# Shaping a helical minibinder against a bacterial DUF427 protein

A tryptophan, set beside a proline in a loop, is the most distinctive residue of the site studied here on a bacterial DUF427 domain-containing protein. The binder is a helical minibinder of 75 residues. All structures and outcomes below are model predictions, and none has been put to an experimental test.

Target sequence: MKINYDDHVLADSDRTVIVENNHYFPREDVDMEHLVKSDTQYTCPWKGAATYYSVKYGDKIMKDAAWSYEEPKEKAKHIAGHLAFDRKLI

Starting binder: GPPLRRHDAADVAELTAAAERILARAERGEIDLEQAMSALAREFDEVAAAKRVVYGEAMDRLFDRFVDRLEERLQ

Predicted starting complex, target first:
Amino acid sequence: MKINYDDHVLADSDRTVIVENNHYFPREDVDMEHLVKSDTQYTCPWKGAATYYSVKYGDKIMKDAAWSYEEPKEKAKHIAGHLAFDRKLI
Amino acid sequence: GPPLRRHDAADVAELTAAAERILARAERGEIDLEQAMSALAREFDEVAAAKRVVYGEAMDRLFDRFVDRLEERLQ
């Protein structure tokens, strides 16, 4: 599975995990240099606290276009540190 | 941002009713455990947003008890 922003590859993996119809990418398969942490806060009752990222590439920005569960609750530990992307990027 | 209000008994009753409906769907095999947990989480999020409620530890425990019930019923 590949995630593009214009002509730039943000993520490319054949090892994604699907949870709630979102592909979760291993962190090593994601271009973290173009992801900037956001102050957006959300806590999923069963997955735990989400960390949101905005995609920044050149002068372009897409706010809160990716998220990760860095310290997920027990039932989501298999996606710890993985990145999911907004459907508009898919 | 600052809390709008804490939960009350009506919030608990609404979430309990939603949880019972979700448990029944799972027991009928209409949804699996992940789907049930996701539906329950959405109900909690929707009540918080619609009612302008900030959930505390007691509501976290309530959610976890519903998940425990789901696991017991589906095992």

Initially, the binder's second and third helices meet the target's W46 and P45, along with the loop residues E20, Y42, K73 and K75. Each design is made from, and compared with, the best one so far, called the incumbent. Mutations always refer to the binder.

## 1. S38T

Binder S38, in helix 2, lies against the target's E20 and hydrogen-bonds to both E20 and W46. Its mutation to threonine is strongly disfavored by the calculation, and no reliable binding pose emerges. Threonine keeps the hydroxyl, so the added methyl group probably crowds a tight site.

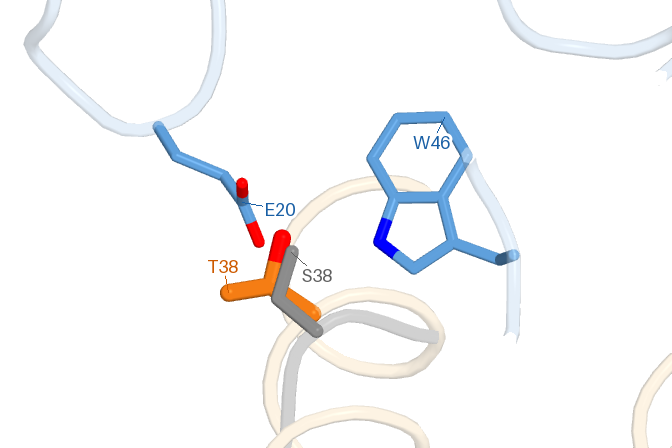
S38T overlaid on the incumbent's pose near target E20 and W46, with the old side chain gray, the new one orange and target residues blue. Here and below, any dashes link polar atoms that lie close in one sampled model; the text follows the consensus of the predictions, so the two can differ.

## 2. E34F

Phenylalanine replaces E34, a helix 2 residue that touches the target's W46 and hydrogen-bonds to the backbone of its E20. The calculation disfavors this design, and its placement is uncertain. A phenyl ring could lie against tryptophan but cannot make the backbone bond, which may be the greater need.

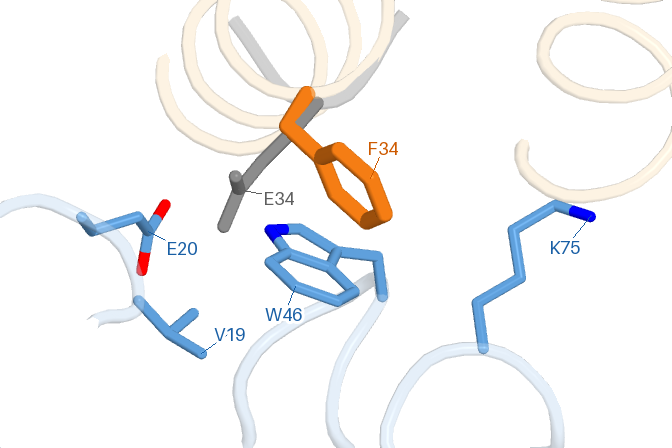
E34F beside target V19, E20, W46 and K75.

## 3. A41I

The methyl group of A41, in helix 2, rests against the target's P45. Isoleucine here is heavily disfavored, leaving the model unsure where the binder sits. Although a nonpolar group suits proline, the helix seemingly approaches too closely to admit a larger one.

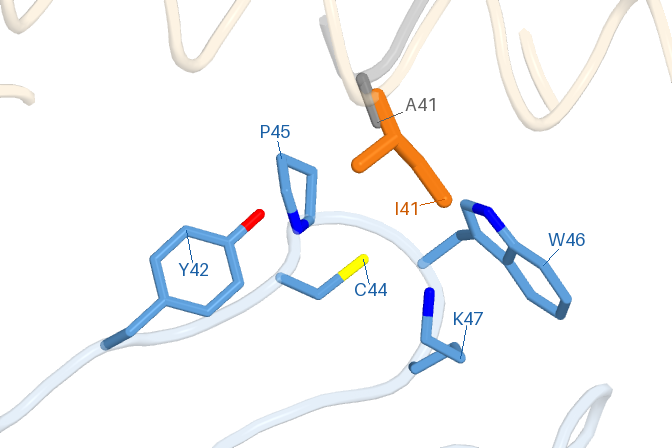
A41I overlaid on the incumbent's pose, with target Y42, C44, P45, W46 and K47.

## 4. A41K

The same alanine, in contact with target P45, now becomes lysine. Again the calculation strongly disfavors the design and finds no dependable pose. That a flexible, charged chain fares like a branched, nonpolar one suggests that size is the constraint.

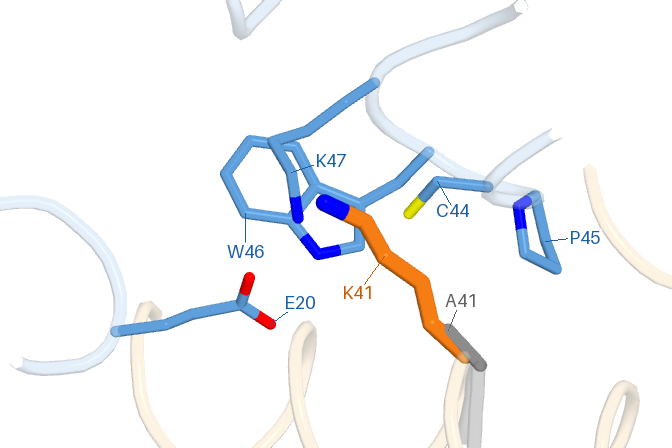
A41K overlaid on the incumbent's pose, with target E20, C44, P45, W46 and K47.

## 5. R52H

R52 lies in a binder loop and makes no lasting contact with the target. Histidine is favored by the calculation, and this design becomes the incumbent. H52 also stays off the target, but binder Y55 now meets target P45, and binder D60 forms a salt bridge with target K73. The benefit may be indirect, through a repositioning of the loop.

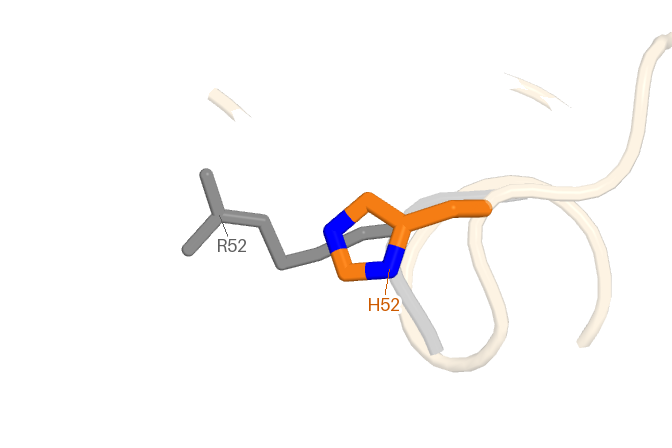
R52H, with no target residue near enough to be drawn.

## 6. E34Q, S38I and D60S

In the incumbent, E34 touches the target's V19 and W46 and bonds to its E20 backbone, S38 bonds to E20 and W46, and D60, in helix 3, pairs with K73. Mutating them to glutamine, isoleucine and serine is strongly disfavored, and no trustworthy pose remains. Crowding at position 38 would fit the threonine result, but the two lost charges may also matter.

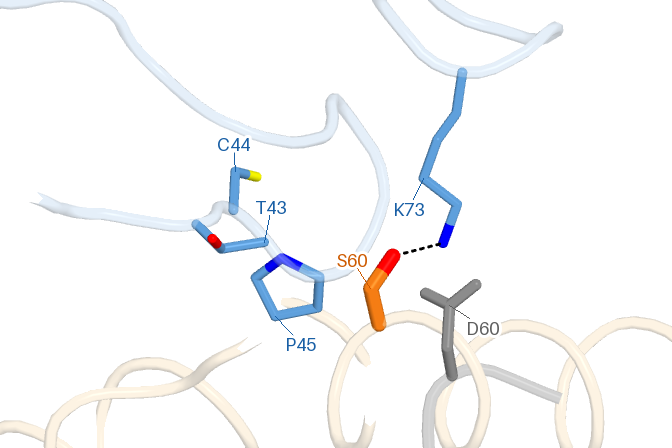
D60S beside target T43, C44, P45 and K73.

## 7. M37H, F44Y and F63L

In helix 2, M37 contacts the target's W46 and K75, while F44 only grazes its P45; F63, in helix 3, lies against P45 and W46. The calculation weighs heavily against mutating all three and cannot place the binder with confidence. Added polarity and a lost ring plausibly spoil the nonpolar surface around the target loop, though no single mutation can be blamed.

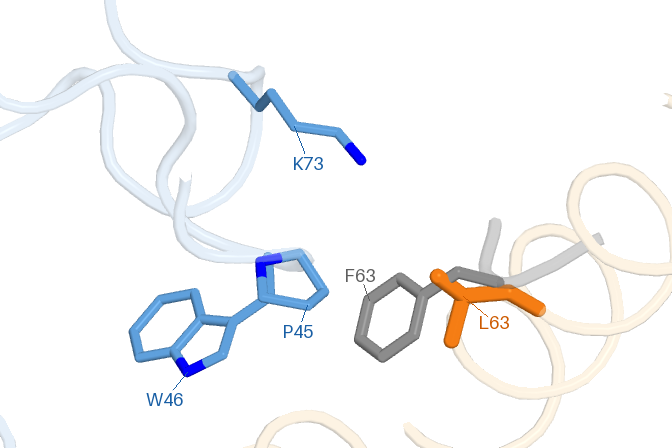
F63L overlaid on the incumbent's pose, with target P45, W46 and K73.

## 8. Y55L

Leucine replaces Y55, the binder loop residue resting against target P45. The result is sharply disfavored, with no convincing pose. Aromatic rings stack well on proline, and leucine probably cannot supply the same flat face or reach.

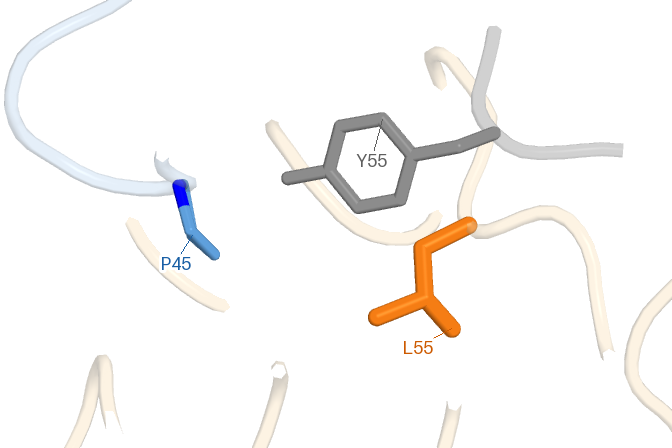
Y55L beside target P45.

## 9. E34Y

Binder E34, which touches target V19 and W46 and bonds to the E20 backbone, becomes tyrosine. This design is strongly disfavored by the calculation, and its docking is unresolved. A hydroxyl does not rescue a ring here, suggesting that the position needs glutamate's slender shape and polar tip.

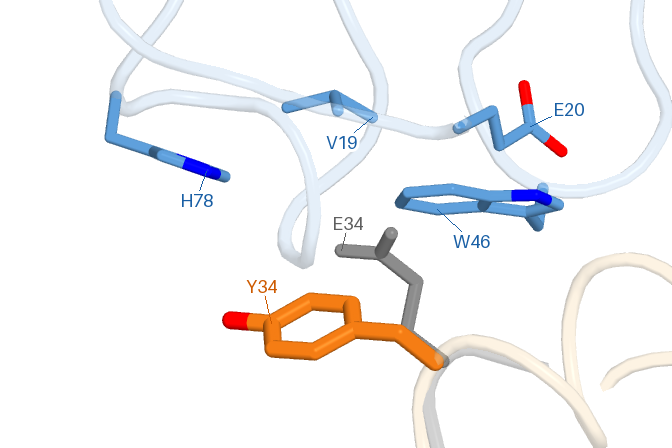
E34Y overlaid on the incumbent's pose, with target V19, E20, W46 and H78.

## 10. S38M

Methionine takes the place of S38, the hydrogen-bond partner of target E20 and W46. The calculation strongly disfavors it and yields no credible pose. Methionine is unbranched but long and lacks a hydroxyl, so excess bulk is the likeliest explanation common to the mutations here.

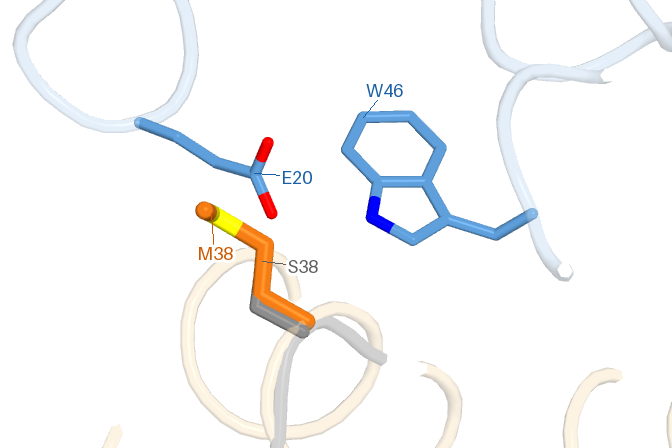
S38M overlaid on the incumbent's pose, with target E20 and W46.

## 11. D45H

D45, in helix 2, hydrogen-bonds to the target's Y42 and touches both Y42 and P45. Histidine in its place is disfavored. H45 retains only the contact with P45, so losing hold of Y42 is a likely cost.

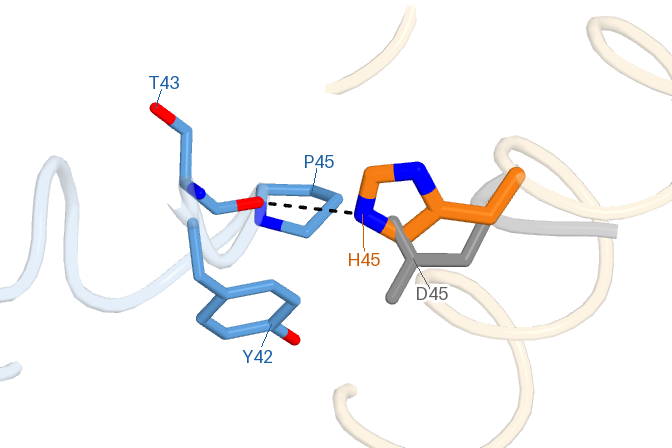
D45H beside target Y42, T43 and P45.

## 12. M37L

Binder M37, lying against target W46 and K75, is mutated to leucine. The calculation disfavors the exchange. L37 keeps both partners, but binder S38 loses its hydrogen bond to W46. The branched chain may fit less snugly than methionine, although the contacts alone do not establish the cause.

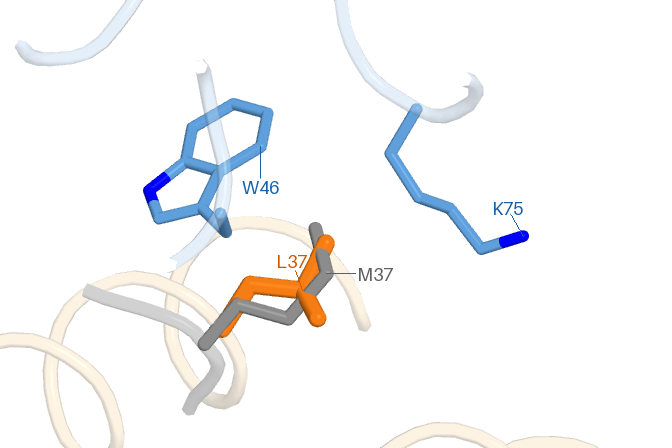
M37L beside target W46 and K75.

## 13. D45L

Leucine now replaces D45, which bonds to target Y42 and touches Y42 and P45. Favored by the calculation, this design takes over as the incumbent. L45 gives up the hydrogen bond but, unlike histidine, contacts both rings. A nonpolar chain probably suits them better than a carboxylate, which is costly to strip of water.

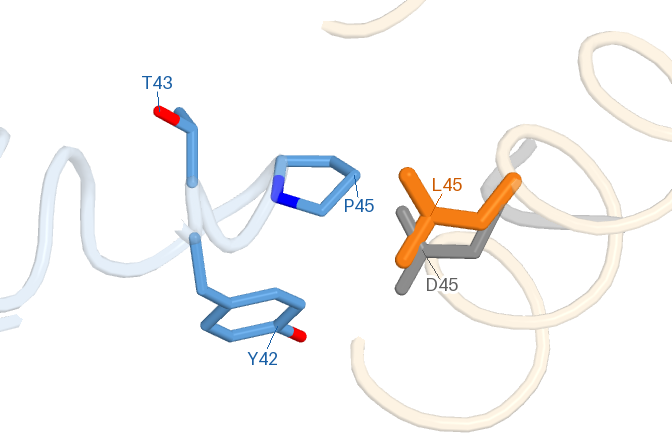
D45L beside target Y42, T43 and P45.

## 14. A48K

A48, further along helix 2, has no persistent target contact. Its mutation to lysine is strongly disfavored, and the model settles on no reliable pose. The contacts do not explain this; the long, charged chain might disturb the binder's own structure.

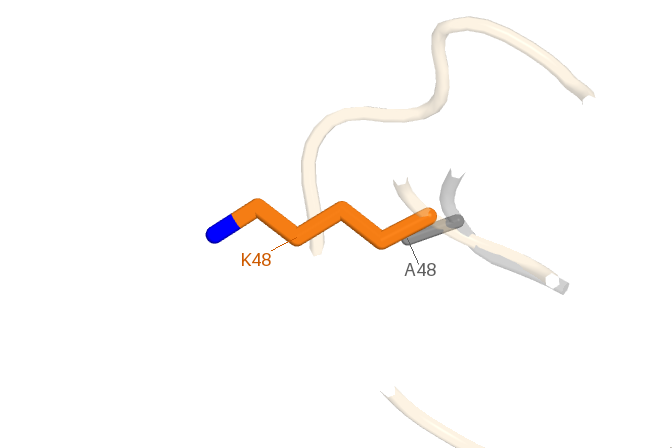
A48K overlaid on the incumbent's pose, with no target residue near enough to be drawn.

## 15. R6P, L45D and V47I

This design mutates loop residue R6 and helix 2 residue V47, neither in steady contact with the target, and returns L45, which touches target Y42 and P45, to aspartate. The calculation disfavors the combination by a wide margin. D45 touches both rings and regains the bond to Y42, while P6 and I47 stay off the target. Undoing the leucine probably contributes, but the three effects cannot be separated.

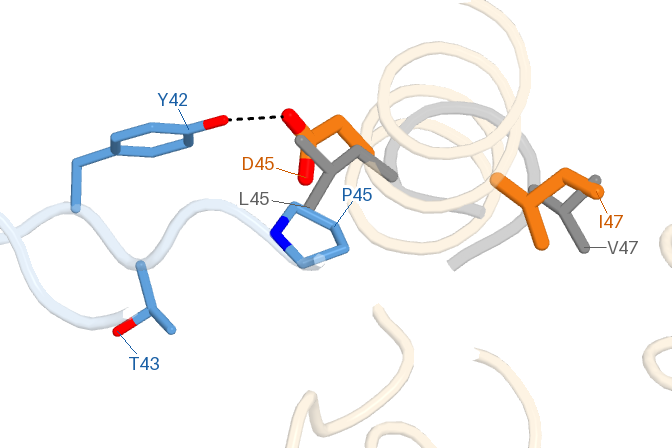
L45D and V47I, with target Y42, T43 and P45.

## 16. H7M, I31L and R69E

The mutations fall on H7 and I31, in loops, and R69, in helix 3, none of which steadily touches the target. Together they are favored by the calculation and are carried forward. The new residues also stay off the target, while binder S38 loses its bond to W46 and binder V67 its contact with K75. The contacts leave the gain unexplained, and no one mutation can be credited.

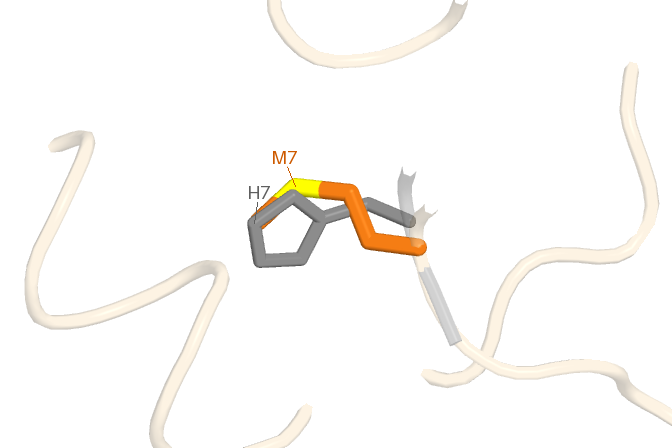
H7M, with no target residue near enough to be drawn.

## The resulting binder

Design 16 is the best overall, carrying H7M, I31L, D45L, R52H and R69E. The calculation strongly favors it over the start and predicts its interface with confidence.

Final binder: GPPLRRMDAADVAELTAAAERILARAERGELDLEQAMSALAREFLEVAAAKHVVYGEAMDRLFDRFVDELEERLQ

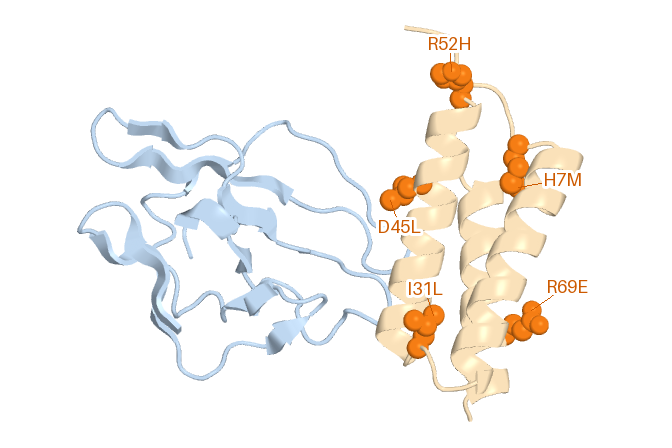
The final complex, with the target pale blue, the binder pale orange and side chains that differ from the start as orange spheres.

## What the target asks of a binder

The predictions favor a close, largely nonpolar fit around the target's P45 and W46. The binder supplies methionine at 37, a small alanine at 41, an aromatic ring at 55 and leucine at 45, which also reaches target Y42. F63 contacts both P45 and W46, though it is never mutated alone.

Polar contacts border this core. Binder E34 and S38 hydrogen-bond to target E20, while D60 and D64 pair with target K73 and E71 with K75; the individual worth of these salt bridges is untested. The bond from S38 to W46 appears dispensable, since the best design lacks it.

The predictions disfavor larger side chains at binder positions 38 and 41, aromatic rings at 34, leucine at 37 or 55, histidine at 45 and lysine at 48. Positions away from the target also merit attention, since mutations there move the predicted outcome in both directions.